Designing a minibinder against a blue copper domain protein

The target is a protein containing a blue (type 1) copper domain, a fold commonly associated with electron transfer. The site combines helices bearing hydrophobic side chains with neighbouring loops, and includes several charged residues. The binder is a 67-residue miniprotein with three helices.

Target sequence: MDRRAFLASGAAVALGATTAGCLGGTGADYDVAMTSDAYVPRSTATVPDDAPNWVPRDVPTVEVVAGDTLVWENTGARNHTVTAATYDHERVEALLGVSGDAAHSHDPRLPAGAGFFSSGSFDGEVAATRSFIDERNGGGVIPPGERYEHAFETAGWYHYYCIPHLPAGMMGNVHVLDA

Starting binder sequence: EPELTFKQVLKLVFGKGVFGFDPKLFLEEARAVYDANKTNKERLAAMYEYQYKALRHYLKAMEEVNQ

All structures and outcomes here come from computer prediction, and binding has not been measured.

In the starting model, the binder's third helix lies across target Val92, Leu95, Leu96, Phe132 and Ile133. The end of its first helix and the following loop reach target Arg78, Asp37 and Pro167. Each trial alters the working design, meaning the best binder so far, and is compared with it. Substitutions always refer to the binder.

1. Leu12→Val, Val18→Leu and Glu49→Arg together are predicted to weaken binding greatly. Beforehand, the backbone of binder Leu12 in the first helix hydrogen-bonds to target Arg78, loop residue Val18 grazes target Asp101 and Pro167, and Glu49 in the third helix forms a salt bridge with target Arg3. The variant cannot be placed reliably, so its contacts are unknown. Arginine facing arginine could be repulsive, and the β-branched valine suits a helix poorly, but the trial does not separate these possibilities. The starting design stays.

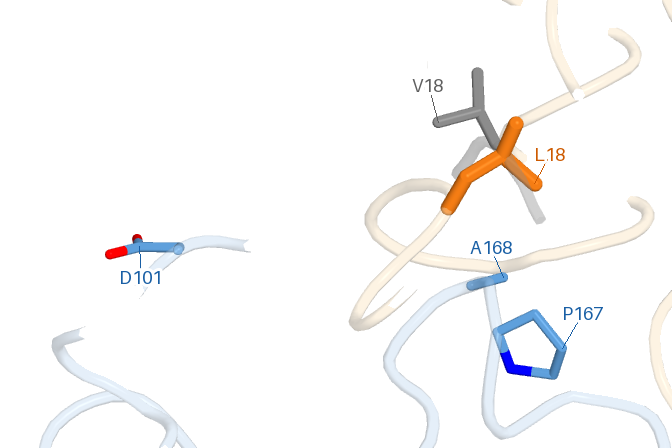
Val18→Leu is shown near target Asp101, Pro167 and Ala168, with the old side chain gray, the new one orange and target residues blue. In every panel, a dashed line is a polar contact in that particular model; some don't hold up in repeat predictions, and the text doesn't count them.

2. Leu12→Ile with Glu63→Arg scores far below the working design. Binder Glu63, in the third helix, rests against target Val126 and pairs with target Arg130, so the substitution would put like charges together. Isoleucine also brings β-branching to the binder position whose backbone bonds to target Arg78. Either could contribute, though the model gives no dependable arrangement in which to check. Neither is kept.

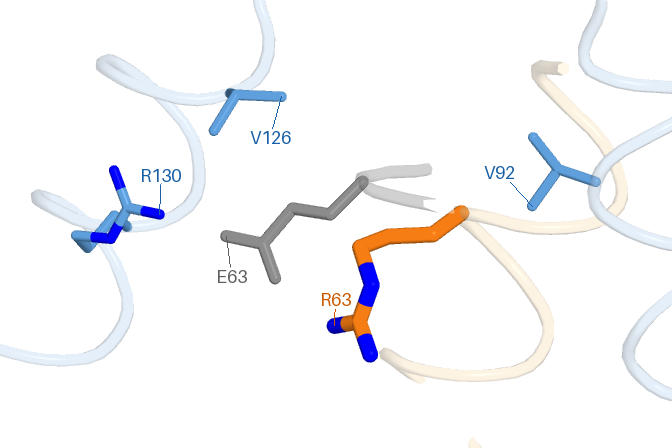
Glu63→Arg is shown with target Val92, Val126 and Arg130, with the variant laid onto the earlier design's pose.

3. Leu55→Ala is expected to reduce affinity. This leucine projects from the binder's third helix onto target Phe132, Ile133 and Ile163. Alanine offers much less hydrophobic surface, and the variant's position on the target becomes uncertain. The design as it stands probably relies on that packing, and leucine stays.

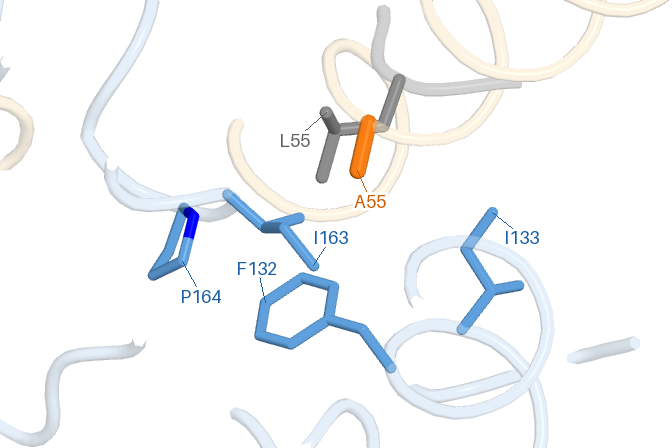
Leu55→Ala is shown beside target Phe132, Ile133, Ile163 and Pro164.

4. For His57→Ser, the predicted effect is negative. Binder His57, in the third helix, only brushes target Leu96, and the variant has no well-defined placement, so contacts do not explain the result. Serine's low helix propensity is one possible cause. Histidine is retained.

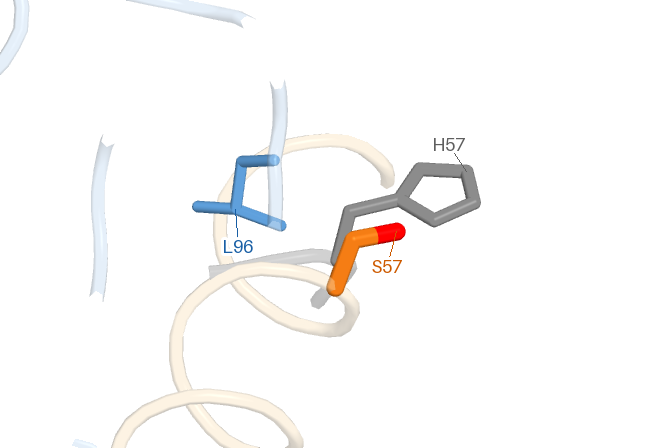
His57→Ser is shown near target Leu96.

5. Gly15→Ile with Lys16→Tyr is predicted to weaken binding. Both lie in the loop after the binder's first helix. Gly15 sits at the margin of target Asp37 and Arg78, while Lys16 leans on target Asp37 and makes a backbone hydrogen bond to it. No trustworthy complex emerges for the variant. Bulky residues may distort this turn, although neither substitution can be blamed alone, and both are dropped.

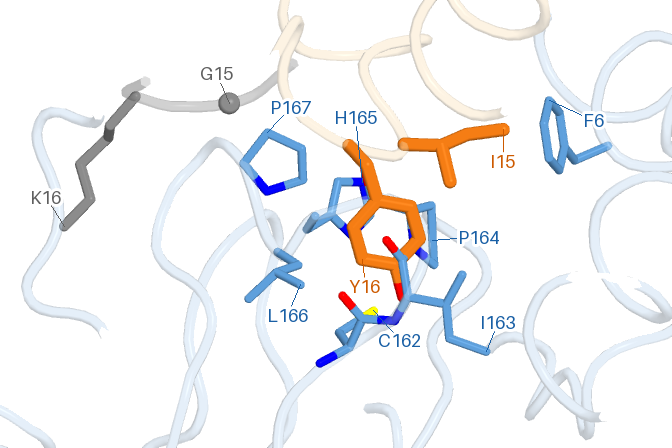
Gly15→Ile and Lys16→Tyr are laid onto the earlier design's pose, with target Phe6 and the stretch from Cys162 to Pro167.

6. Leu12→Ala, Phe21→Tyr and Asp22→Met together are expected to enhance affinity greatly. Binder loop residues Phe21 and Asp22 had only glancing contact around target Val98. Now the binder shifts: Tyr21 lies against target Ala168, Gly169 and Met171, and Met22 makes a backbone-to-backbone hydrogen bond with target Pro167. Binder Ala12 preserves the backbone bond to target Arg78. Binder Phe14, Val18 and Pro23 also settle onto target Pro167, Ala168 and Leu96, respectively, while binder Phe19 leaves target Pro167 and binder Tyr58 leaves target His89. A better-seated loop plausibly explains the gain, but the credit belongs to the set. All three are carried forward.

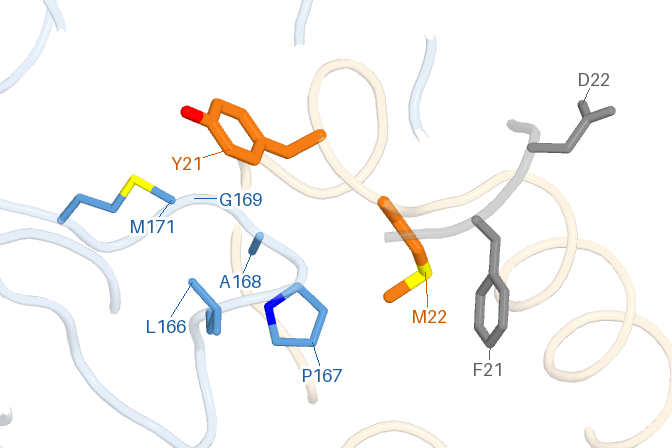
Phe21→Tyr and Asp22→Met are shown with target Pro167, Ala168, Gly169 and Met171, with the old binder laid onto the new pose.

7. Lys16→Pro scores below the working design. The proline still touches target Asp37, but the backbone hydrogen bond is gone, as expected for a residue with no amide hydrogen. Binder Gly17 bonds to that aspartate instead, yet binder Val13 loses its backbone bond to target Arg78, and the loop gives up packing on target Ala168 and Met171. The rigid ring seems to unsettle its neighbours. Lysine stays.

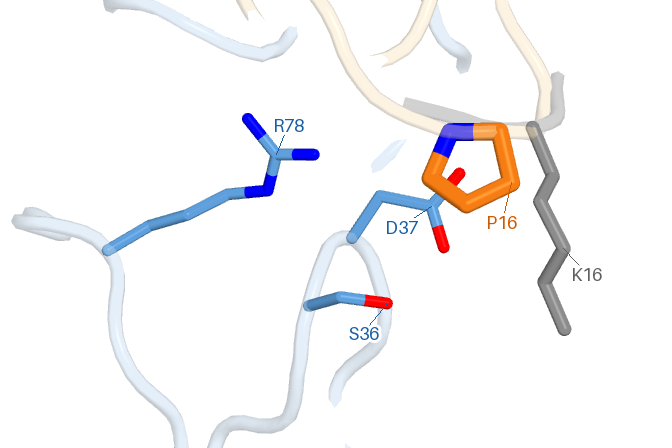
Lys16→Pro is shown with target Ser36, Asp37 and Arg78.

8. Leu55→Ala, made on the current working design, is predicted to strengthen binding. The leucine contacts target Phe132, Ile133, Ile163, Pro164 and Pro167, whereas alanine keeps only Phe132 and Ile133. Further along the helix, binder Met62 gains target Glu125 and Thr129, although other contacts lapse, including a hydrogen bond to target Asn137 and a salt bridge to target Asp134. The result is the opposite of trial 3. Perhaps, with the loop engaged and the binder shifted, leucine is no longer needed as an anchor and a smaller residue lets the helix settle. Alanine is adopted.

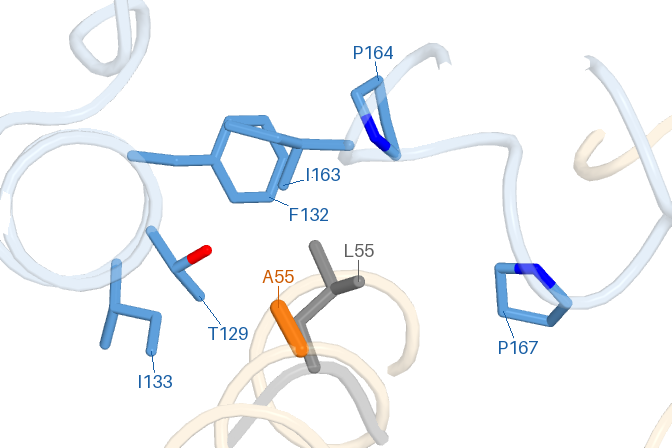
Leu55→Ala is shown among target Thr129, Phe132, Ile133, Ile163, Pro164 and Pro167.

9. The predicted effect of Gly15→Asp is strongly negative. The glycine lightly touches target Asp37, Arg78 and Ala168, while aspartate merely skims Arg78. The binder shifts, gaining contacts with target His89 and Val126, but its Lys11 and Ala12 lose their backbone bonds to target Arg78 and its Phe14 leaves target Pro167. Glycine can adopt backbone angles that other residues resist, and this turn may require them. The substitution is dropped.

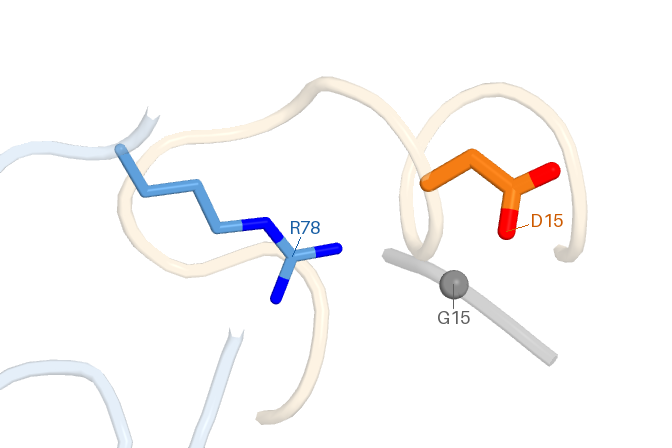
Gly15→Asp is shown near target Arg78, with the old binder laid onto the new pose.

10. Lys11→Glu with Phe26→Leu scores above the working design. Both positions lose direct contact. In the binder's first helix, position 11 gives up its backbone bond to target Arg78 and only grazes it. In the second helix, Phe26 had rested on target Leu96 and Pro167, while leucine scarcely reaches Pro167. However, binder Leu25 now packs against target Leu96 and forms a backbone-to-backbone hydrogen bond with it, and binder Gln51 gains packing on target Pro164. Binder Lys16 loses a salt bridge to target Asp37. Removing the aromatic ring may let the second helix approach more closely, but neither substitution is tested alone. Both are kept.

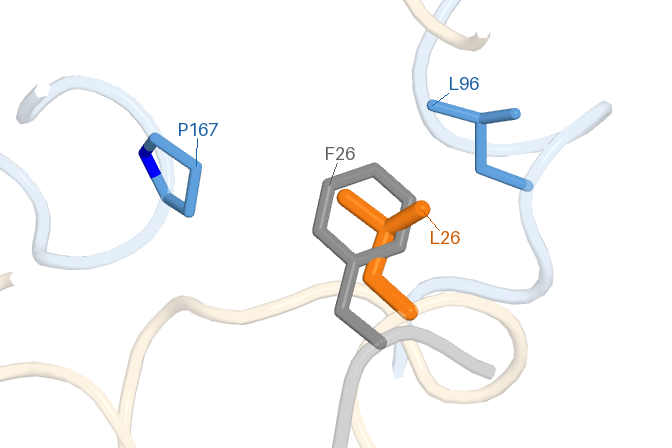
Phe26→Leu is shown with target Leu96 and Pro167.

11. Tyr21→Arg leaves predicted affinity about the same. Arginine retains the packing on target Ala168 and Gly169, loses target Met171 and adds a backbone hydrogen bond to target Ser99. Its long aliphatic stem can probably stand in for much of the ring. The working design keeps tyrosine.

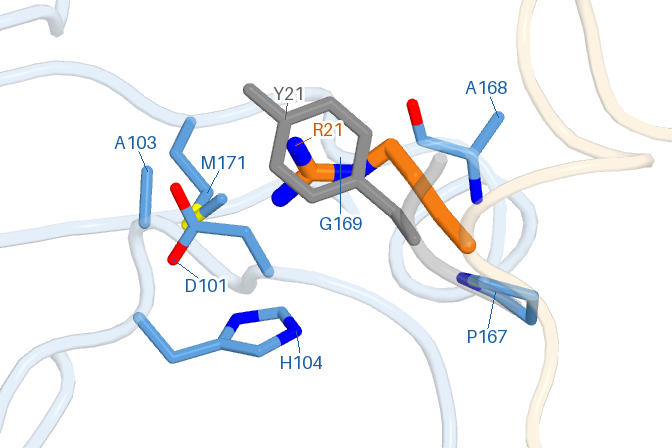
Tyr21→Arg is shown with target residues including Asp101, His104, Ala168, Gly169 and Met171.

12. For Ala12→Tyr, the predicted effect is neutral. Both residues bond to target Arg78 through the backbone, which would explain why size matters little here. Bulk at position 12 is thus an unlikely cause of the results in trials 1 and 2, though β-branching remains a candidate. Alanine stays.

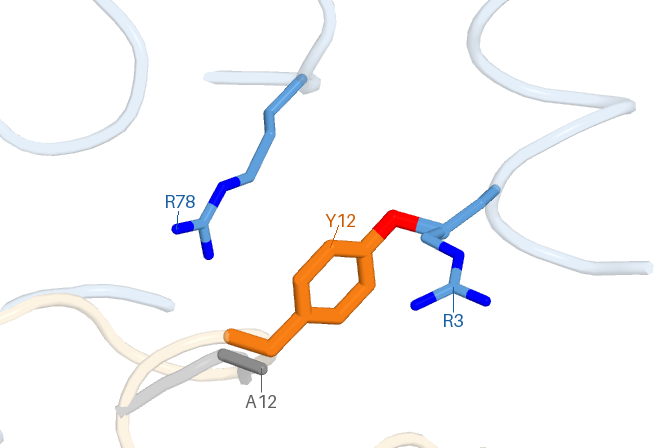
Ala12→Tyr is shown near target Arg3 and Arg78.

13. Glu11→Trp with Gly17→Ser is expected to reduce affinity. Binder Trp11 gains a backbone bond to target Arg78 as binder Val13 loses its own. In the loop, position 17 trades faint contact with target Pro167 and Ala168 for equally faint contact with Asp37 and Ala168. These small changes give no clear explanation, although replacing a glycine could strain the loop. Neither substitution is kept.

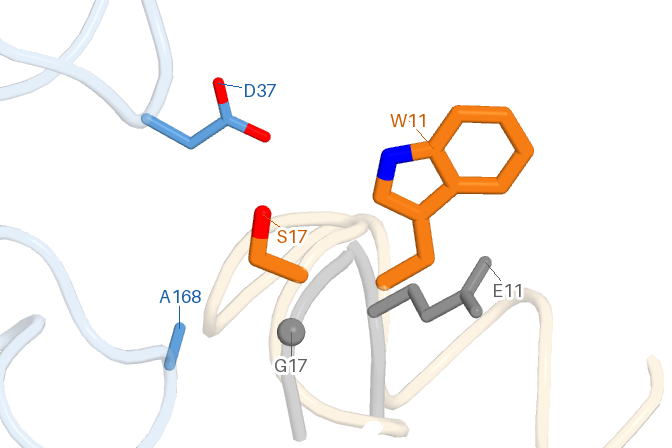
Gly17→Ser and Glu11→Trp are shown with target Asp37 and Ala168.

14. Tyr21→Pro, Tyr58→Phe and Val65→Glu together score below the working design. In the loop, proline keeps target Ala168 but loses Gly169 and Met171. In the binder's third helix, Phe58 holds target Leu96 and Leu166 and exchanges Pro167 for Val92 and Glu93, while binder Glu65 keeps target Arg91 and moves from Val92 to Tyr87. Binder Ala61 and Met62 lose hydrophobic contacts, and binder Val13 loses its bond to target Arg78. Thinner loop packing or a charge on the helix's hydrophobic face could be responsible. All three are dropped.

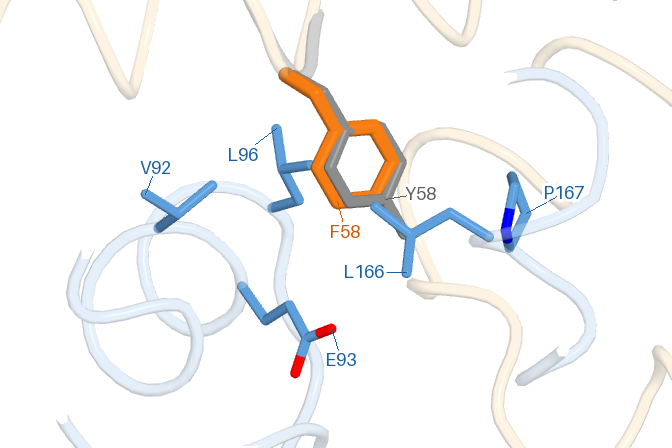
Tyr58→Phe is shown among target Val92, Glu93, Leu96, Leu166 and Pro167.

15. Gly15→Trp is predicted to weaken binding sharply. Tryptophan packs against target Ser36 and Asp37, making more direct contact than glycine does. Yet binder Val18 leaves target Ala168, and binder Gln51 loses both its hydrogen bond and its packing with target Pro164. Since residues as different as aspartate and tryptophan both fare poorly, the turn probably accommodates side chains badly in general. Glycine is retained.

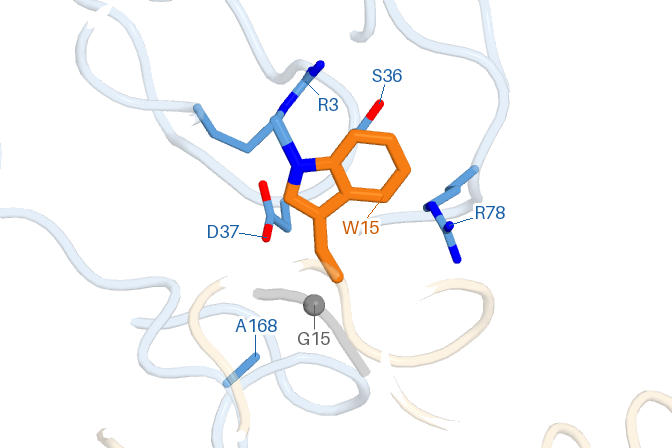
Gly15→Trp is shown with target Arg3, Ser36, Asp37, Arg78 and Ala168.

16. Glu11→Gln scores about level with the working design. Either residue makes only marginal contact with target Arg78, so a negative charge here appears unnecessary. The salt bridge from binder Lys16 to target Asp37 returns without evident benefit. Glutamate stays.

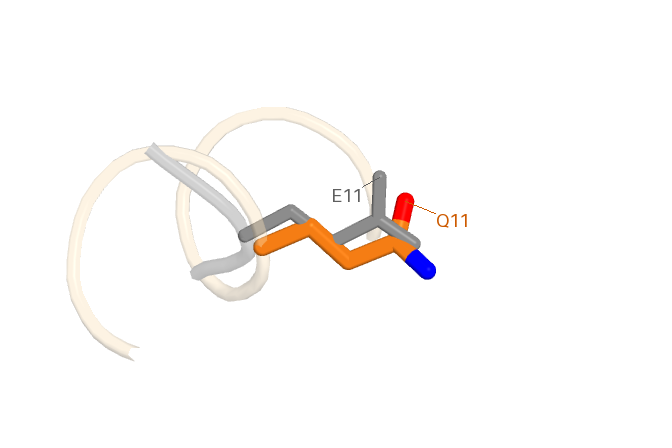
Glu11→Gln is shown with no target residue close enough to be drawn.

The best design overall is the one from trial 10, carrying Lys11→Glu, Leu12→Ala, Phe21→Tyr, Asp22→Met, Phe26→Leu and Leu55→Ala. It scores far above the start, and its interface is predicted with confidence.

Final binder sequence: EPELTFKQVLEAVFGKGVFGYMPKLLLEEARAVYDANKTNKERLAAMYEYQYKAARHYLKAMEEVNQ

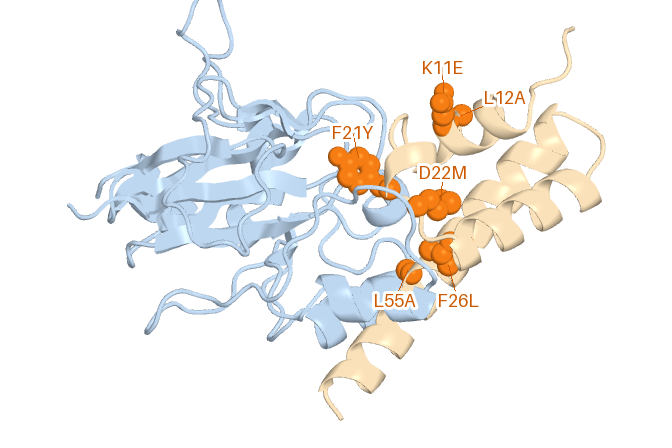
The whole final complex is shown with the target pale blue, the binder pale orange and the side chains that differ from the start as orange spheres.

Against this target, the predictions favor a long helix with a mostly hydrophobic face. Binder Tyr52, Ala55 and Leu59 cover the patch around target Phe132 and Ile133, while binder Tyr58, Ala61, Met62 and Val65 cover the one around target Val92 and Leu96. Alongside, binder Arg56 and Glu63 pair with target Asp134 and Arg130. The preferred size at binder position 55 depends on context: leucine in the starting design, alanine once the loop is seated.

They also favor a second contact region built largely on backbone hydrogen bonds, from binder positions 12 and 13 to target Arg78, 16 to Asp37, 22 to Pro167 and 25 to Leu96. This region does best with glycine at binder position 15 and a large side chain, tyrosine or arginine, at 21. Methionine at 22 and leucine at 26 are favored as parts of combinations, and positions 11 and 12 allow some variety.

The predictions disfavor replacing binder Gly15, putting proline at 16 and, at least in the starting design, putting serine at 57. With less certainty, because these were tried only alongside other substitutions, they also argue against β-branched residues at 12, proline at 21, glutamate at 65 and arginines that face the target's own arginines.